Mutating a minibinder against PTS sugar transporter subunit IIA

The target was PTS sugar transporter subunit IIA from an unclassified Rothia.

Target sequence: MFGFRRKKRTATLSTASYTPEELFSPVQGTYKPLNLVGDPVFSSGLLGEGYAVEATEKTINAPVSGRIVLIQNTLQACAICTPQGAEVLIHIGVDVAQRNHYGLKALVETGTQITAGEPLLRISREKEYASTPLPEVMVMVTNMKNFGVNITNNDVREVSSGEHIGYTKPR

Starting binder: DIDEYVEKLKDIFKRKDLSAIEKIRLARDVYDDFKKAHGGPFNDEEVIQLWAKMIELILDFLAQ

Here is the predicted structure of the unmutated complex.
């Protein structure tokens, strides 16, 4: 893997100039590794490397700075392209039967710039659905052939919104 | 040029002989092929647009 400095293999030179882009918790809740999510599309890493937070609050904030490039019509997902081109997907929940219970509202528009920590989506759950548990919020770097995620503490634990989770890394 | 790749993505999600995992893997291959052929940086507008379209199609499929 690590050739002897084969003289800054082209990828190594690119890596040395890369500036890590910080990733934060999008919500207060229980952090868990992505592989503990109960849906194999997400937990297998098929969509990318990342993490999940089981939400305990209703405002979901941007986990990374960049430009909003997608807001899904169902509002379950938002995508941010970072200045260095990492493609970050934020996905709300895994259970299709429960998505209508969240009353999701976008607080941003596609094409706009957002700074990490700024409000992105809101759960405005109606009283009739108050007993539905709040969702997992997943954060994934999806162009994973070129960008990965470095997470320092991958233990299940409580986190605050805006708490530092890790950073992007070049591949 | 990008329209050809968008149509390939759409065709993948029309197939009834593939599992969800197979569809997602093939869709990612289409994106990767475009990125290699395009040669631009990851924050290039066409790269972003194809990626966003791929993710939208995947998510719409998963939401069914």
């Amino acid at each position: 893997m690590f050739g002897f400095r084969r003289k800054k293999r082209t990828a190594t030179l690119s890596t040395a100039s890369y500036t890590p882009e910080e990733l934060f918790s999008p919500v207060q809740g229980t952090y868990k590794p992505l592989n503990l999510v109960g849906d194999p599309v997400f937990s297998s890493g098929l969509l990318g490397e990342g993490y999940a937070v089981e939400a305990t609050e209703k405002t979901i904030n941007a986990p990374v700075s960049g430009r909003i490039v997608l807001i899904q019509n169902t509002l379950q997902a938002c995508a941010i392209c970072t200045p260095q081109g990492a493609e970050v997907l934020i996905h709300i929940g895994v259970d299709v039967a429960q998505r209508n219970h969240y009353g999701l509202k976008a607080l941003v528009e596609t094409g706009t710039q957002i700074t990490a920590g700024e409000p992105l989506l809101r759960i405005s759950r109606e009283k009739e659905y108050a007993s539905t548990p709040l969702p997992e919020v997943m954060v994934m770097v999806t162009n994973m052939k070129n960008f990965g995620v470095n997470i320092t503490n991958n233990d299940v634990r409580e986190v605050s919104s805006g708490e530092h989770i890790g950073y992007t890394k070049p591949r | 040029d990008i329209d050809e790749y968008v149509e390939k993505l759409k065709d993948i999600f029309k197939r009834k002989d593939l599992s969800a995992i197979e569809k997602i893997r093939l869709a990612r291959d289409v994106y990767d092929d475009f990125k290699k052929a395009h040669g631009g940086p990851f924050n290039d507008e066409e790269v972003i647009q194809l990626w966003a379209k791929m993710i939208e199609l995947i998510l719409d499929f998963l939401a069914q």

All structures and binding effects described here were computed, and would need experiments to confirm them.

The first candidate put R28D + D32N + E45D + I58V into the binder. R28 had hydrogen-bonded to the backbone of target T142, D32 and E45 had formed salt bridges with target K145 and R67, and I58 had touched target L47. The predicted effect was strongly negative, and no reliable binding pose emerged. Disturbing several polar contacts at once may have been responsible.

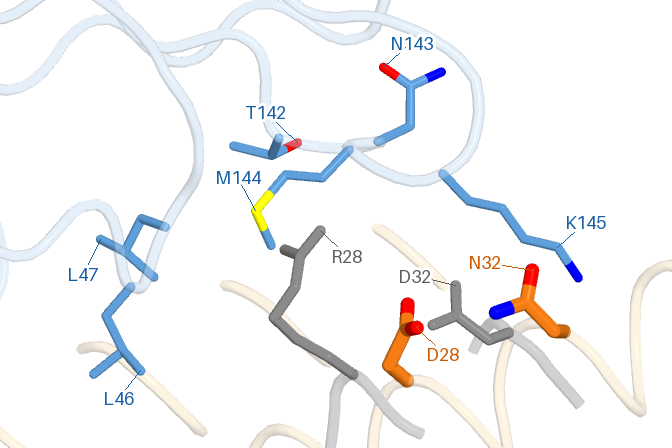
R28D + D32N near target T142, M144 and K145, with old side chains gray, new ones orange and target residues blue. Dashes in these pictures mark polar contacts in a single prediction; a bond that most other predictions lack is treated as absent in the text.

I48K, also made on the starting binder, replaced a helix 3 isoleucine lying against target V69 and C81. It was predicted to destabilize the complex greatly. The lysine still reached C81 but sat near target R67, so charge repulsion probably compounded the loss of hydrophobic packing.

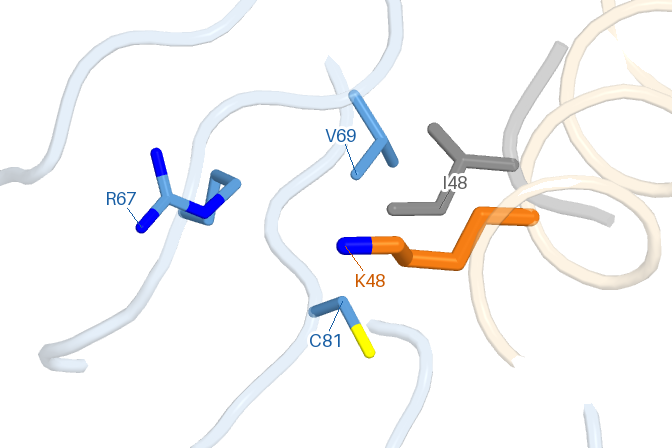
I48K with target R67, V69 and C81.

I55L reshaped a helix 3 side chain that touched target L70, L89 and T142. The predicted effect was positive, and this became the running best. Leucine kept only the L89 contact, while binder Y31 gained packing against target E87 and binder K35 a hydrogen bond to target N146. Leucine suits a helix better than beta-branched isoleucine and may have let the surrounding residues settle more favorably.

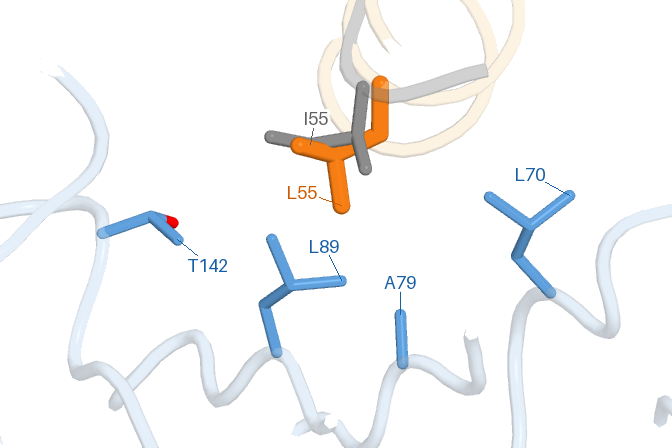
I55L among target L70, L89 and T142.

L59K changed a leucine that nestled against target Q72, A77 and L89 and hydrogen-bonded to Q72 through its backbone. The predicted effect was large and negative. The binder adopted a different pose, with the lysine against target V96 and near the like charge of target R99. The original, mostly nonpolar site was probably a poor home for a charge.

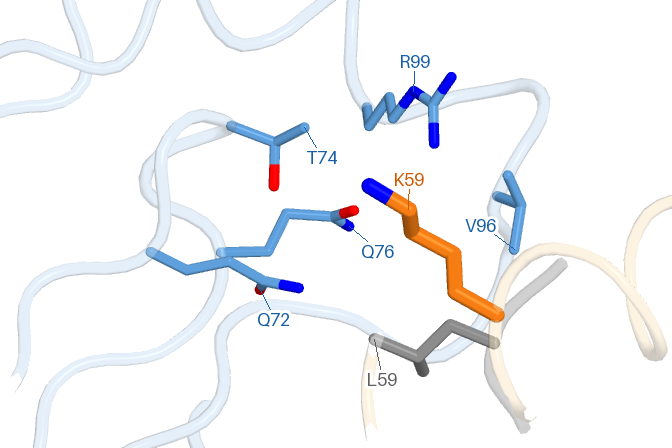
L59K overlaid near target Q72, V96 and R99.

Next came N43M + I58D + L59T + D60T. Loop residue N43 had hydrogen-bonded to the backbone of target P83, I58 and L59 had covered target L47 and L89, and D60 had grazed target Q72. The set was predicted to destabilize the complex severely and gave no dependable pose, plausibly because two neighboring hydrophobic side chains became polar.

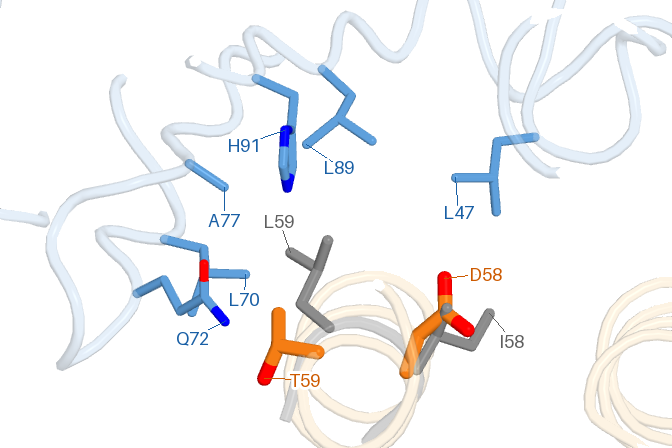
I58D + L59T superimposed near target L47, Q72 and L89.

R28Q + E45Y + A52L + L59Q altered the binder's links to target T142 and R67, an alanine skimming target V69 and L70, and the leucine beside target A77. Its predicted effect was strongly negative. The binder could not be placed with confidence, leaving lost polar bonds, crowding and poorer packing all possible causes.

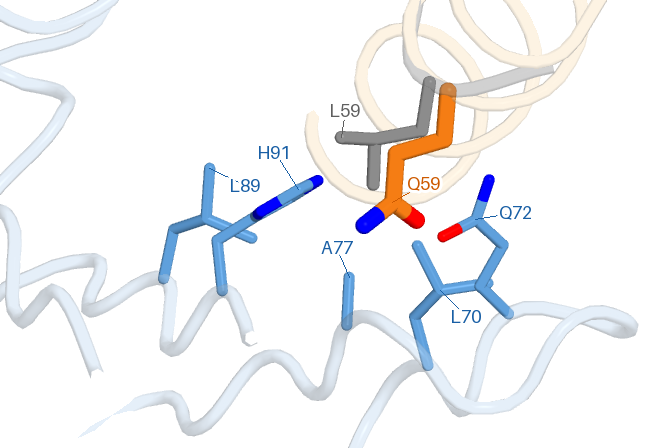
L59Q superimposed near target Q72, A77 and L89.

L59S changed only the leucine facing target Q72, A77 and L89. It was predicted to destabilize the complex. Serine retained both the backbone hydrogen bond and the packing with Q72, but no longer reached A77 or L89. That suggested that the nonpolar bulk of this side chain mattered in its own right.

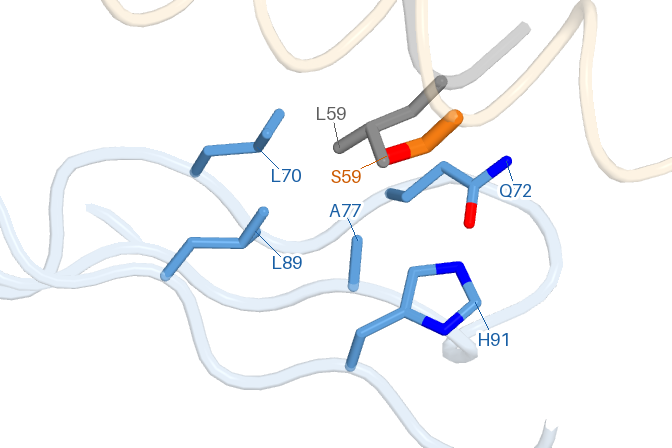
L59S facing target Q72, A77 and L89.

Y31M + W51R replaced two aromatics. Y31 had hydrogen-bonded to target E87, while W51 had spread across target V69, A79, I80, C81, E87 and V88 and hydrogen-bonded to target T142. The predicted effect was about neutral, and the running best stayed. M31 hardly met the target, but R51 formed a salt bridge with E87 and lay against target N143. The new charge pair may have offset the lost packing.

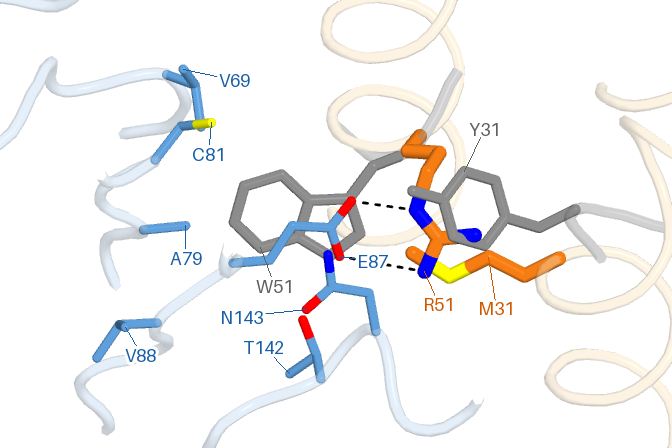
Y31M + W51R around target C81, E87 and N143.

I48L + L55Y + L59P + L62I ran along the face of helix 3 that met target V69, C81, L89 and V41. A large destabilization was predicted, with no trustworthy pose. Proline tends to break helices and was an obvious suspect, although the bulky tyrosine could also have contributed.

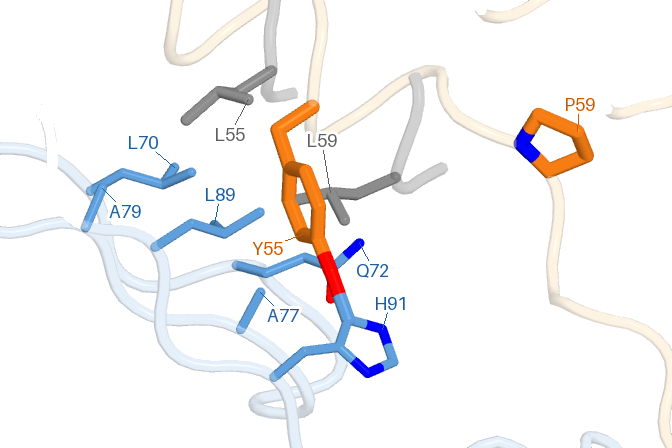
L55Y + L59P near target L70, Q72 and L89.

A52E enlarged the alanine that lightly brushed target V69 and L70. This single mutation was predicted to destabilize the complex greatly. Glutamate contacted L70, but with the binder docked differently. A long, charged side chain probably did not fit the original arrangement, so the alanine's light contact need not have meant spare room.

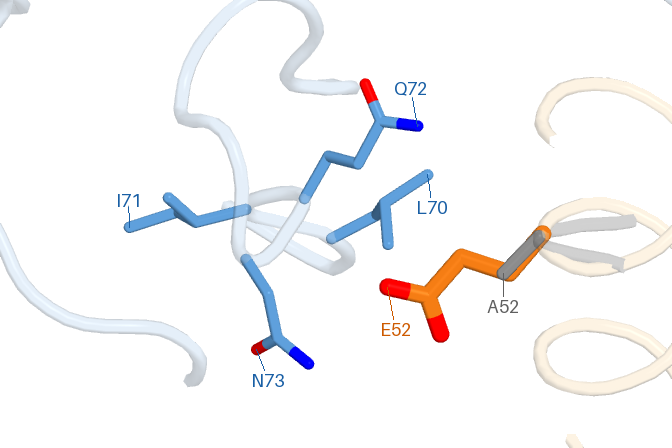
A52E overlaid near target L70, I71 and Q72.

In R28Q + Y31E + K35E + A63S, all the old residues had made hydrogen bonds, to target T142, E87, N146 and R99 respectively, with A63 using its backbone. The predicted effect was heavily negative, and no convincing pose was found. Placing a glutamate beside target E87 may have added repulsion to the loss of those side-chain bonds.

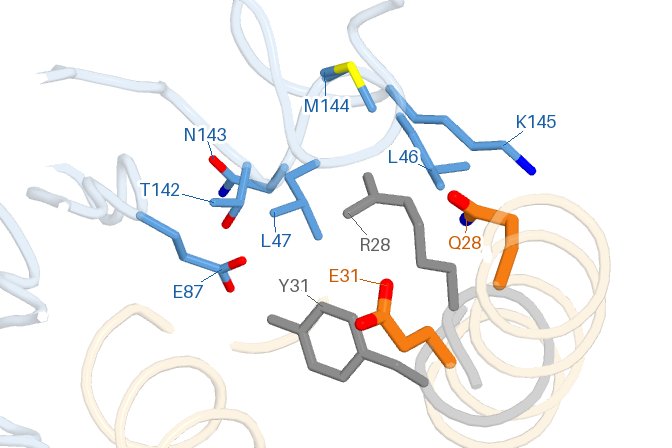
R28Q + Y31E superimposed near target E87 and T142.

L55I + E56S + I58M + D60E involved helix 3 residues touching target L89, L70, L47 and, faintly, Q72. Here the predicted effect was negative. I55 recovered its contacts with target L70 and T142, but M58 scarcely reached L47 and binder Y31 lost its hold on target E87. This agreed with the earlier preference for leucine at 55, though the other mutations could have shared the blame.

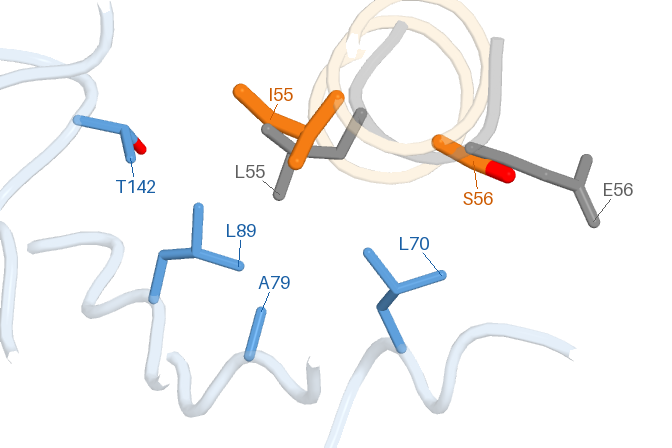
L55I + E56S beside target L70, L89 and T142.

R28E + A63I replaced the arginine bonded to target T142 and the alanine whose backbone bonded to target R99. The pair was predicted to destabilize the complex sharply. The pose shifted, leaving E28 only just in reach of target T142 and M144, and I63 against target F42 and H91. Either the reversed charge or the extra bulk might have displaced the binder.

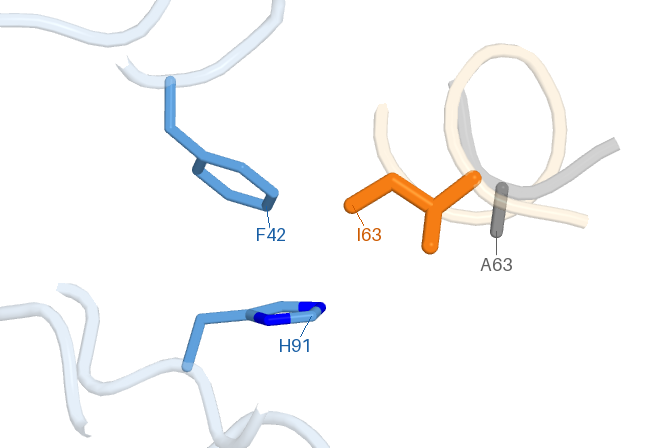
A63I overlaid near target F42 and H91.

D32W + F42T + A52Y + L59F changed the partner of target K145, a loop phenylalanine resting on target G85, N146 and F147, and the residues near target V69 and L89. The predicted effect was strongly negative. F59 reached further, to target F42, L47 and H91, but binder T42 had no lasting contact and the K145 salt bridge disappeared. Those losses seemingly outweighed the added aromatic packing.

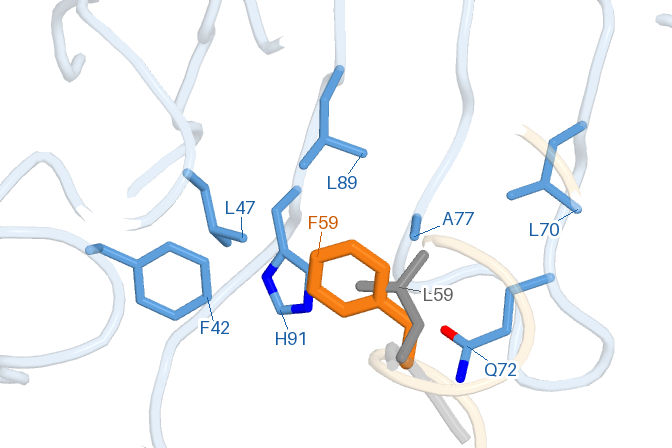
L59F among target F42, L47, L89 and H91.

R28F + K35R + P41D + W51R followed. R28 and K35 had hydrogen-bonded to target T142 and N146, P41 had no consistent contact, and W51 had covered the patch around target A79. The combination was predicted to stabilize the complex and became the running best. F28 leaned on target M144 and R51 paired with target E87, while R35 made only glancing contact and D41 none that persisted. Since W51R had been neutral alongside Y31M, the nonpolar contact at 28 was a plausible contributor, but no candidate isolated it.

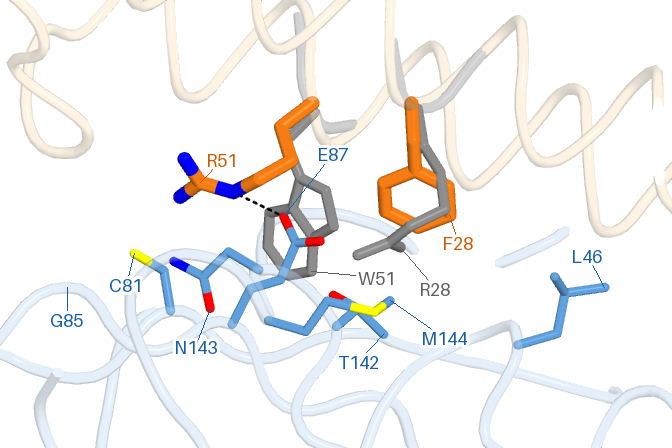
R28F + W51R with target E87, N143 and M144.

F42T + L55F exchanged the loop ring lying on target Y18, G85, N146 and F147 and the leucine now touching target L70, L89 and T142. The predicted effect was negative. Threonine hydrogen-bonded to the G85 backbone but lost Y18 and F147, while F55 traded L70 for target L47, which binder I58 stopped touching. Reduced loop packing or crowding along helix 3 could have explained it.

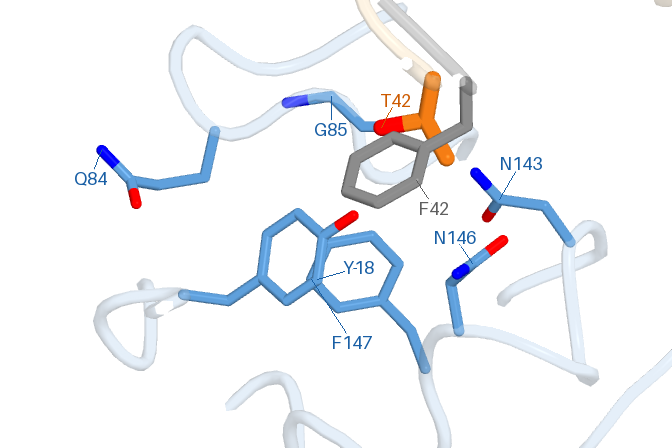
F42T beside target Y18, G85, N146 and F147.

D32S + R51G + A52G + E56I replaced the salt-bridge partners of target K145 and E87 and the residues against target V69 and L70. It was predicted to destabilize the complex severely, and the pose was unresolved. Besides the missing charge pairs, adjacent glycines probably loosened helix 3.

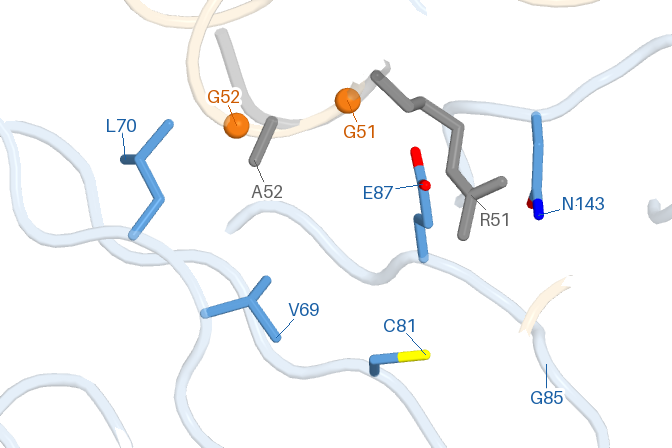
R51G + A52G near target V69, E87 and N143.

In R35K + F42Y + E45L + L55M, R35 had skimmed target K145 and N146, F42 had sat by target Y18 and F147, E45 had paired with target R67, and L55 had covered target L89. The predicted effect was large and negative. K35 regained its hydrogen bond to N146 and M55 kept leucine's contacts, but Y42 lost Y18 and L45 had no stable partner. Losing the R67 salt bridge was a likely, though unisolated, cause.

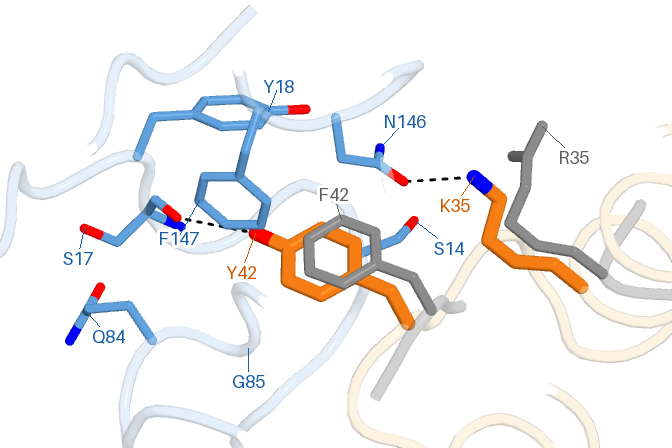
R35K + F42Y near target Y18, N146 and F147.

F42P + N43R changed adjacent loop residues, with F42 on target Y18, G85, N146 and F147 and N43 by now just brushing target Y18, Q84 and G85. The predicted effect was positive, making this the running best. Proline kept the phenylalanine's partners, R43 lay against Y18 and Q84, and binder R51 gained a hydrogen bond to the G85 backbone. A stiffer loop and arginine's longer reach may both have helped.

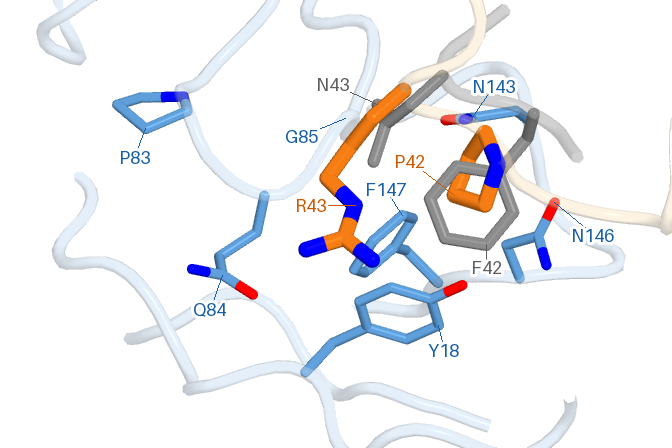
F42P + N43R with target Y18, Q84, G85 and F147.

That candidate was the overall best. It carried R28F + K35R + P41D + F42P + N43R + W51R + I55L, which together were predicted to stabilize the complex greatly relative to the start, with a confidently modelled interface.

Final binder: DIDEYVEKLKDIFKRKDLSAIEKIRLAFDVYDDFRKAHGGDPRDEEVIQLRAKMLELILDFLAQ

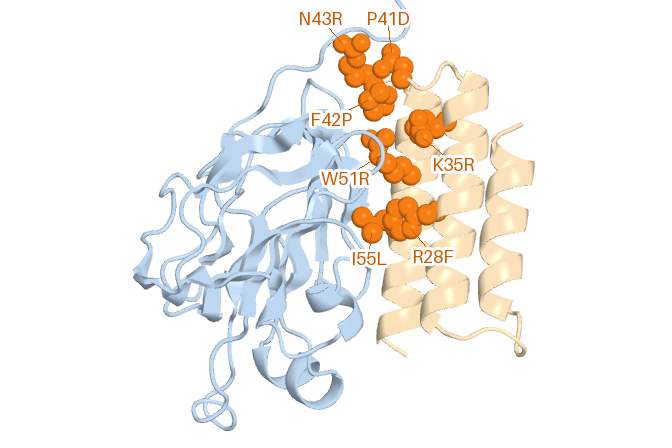
The final complex, with the target pale blue, the binder pale orange and mutated side chains as orange spheres.

Overall, the predictions favored a hydrophobic face on binder helix 3, with I48 against target C81, L55 and L59 around target L89, I58 on target L47 and L62 on target V41. Single mutations gave the clearest evidence, supporting leucine over isoleucine at 55, leucine over serine or lysine at 59, isoleucine over lysine at 48, and alanine over glutamate at 52.

Around that face, the favored design matched charges, pairing binder E45 with target R67 and binder R51 with target E87, and keeping binder D32 near target K145. Tryptophan also appeared workable at 51. Helix 2 placed I21 and I24 on target L46 and F28 on target M144, while loop residues P42 and R43 covered the region around target Y18, although the choices at 28, 42 and 43 were only tested in combinations. The predictions argued against charges at 48, 52 or 59 and, less directly, against acids at 28, threonine at 42, removing the acid at 45, and proline or glycine within helix 3.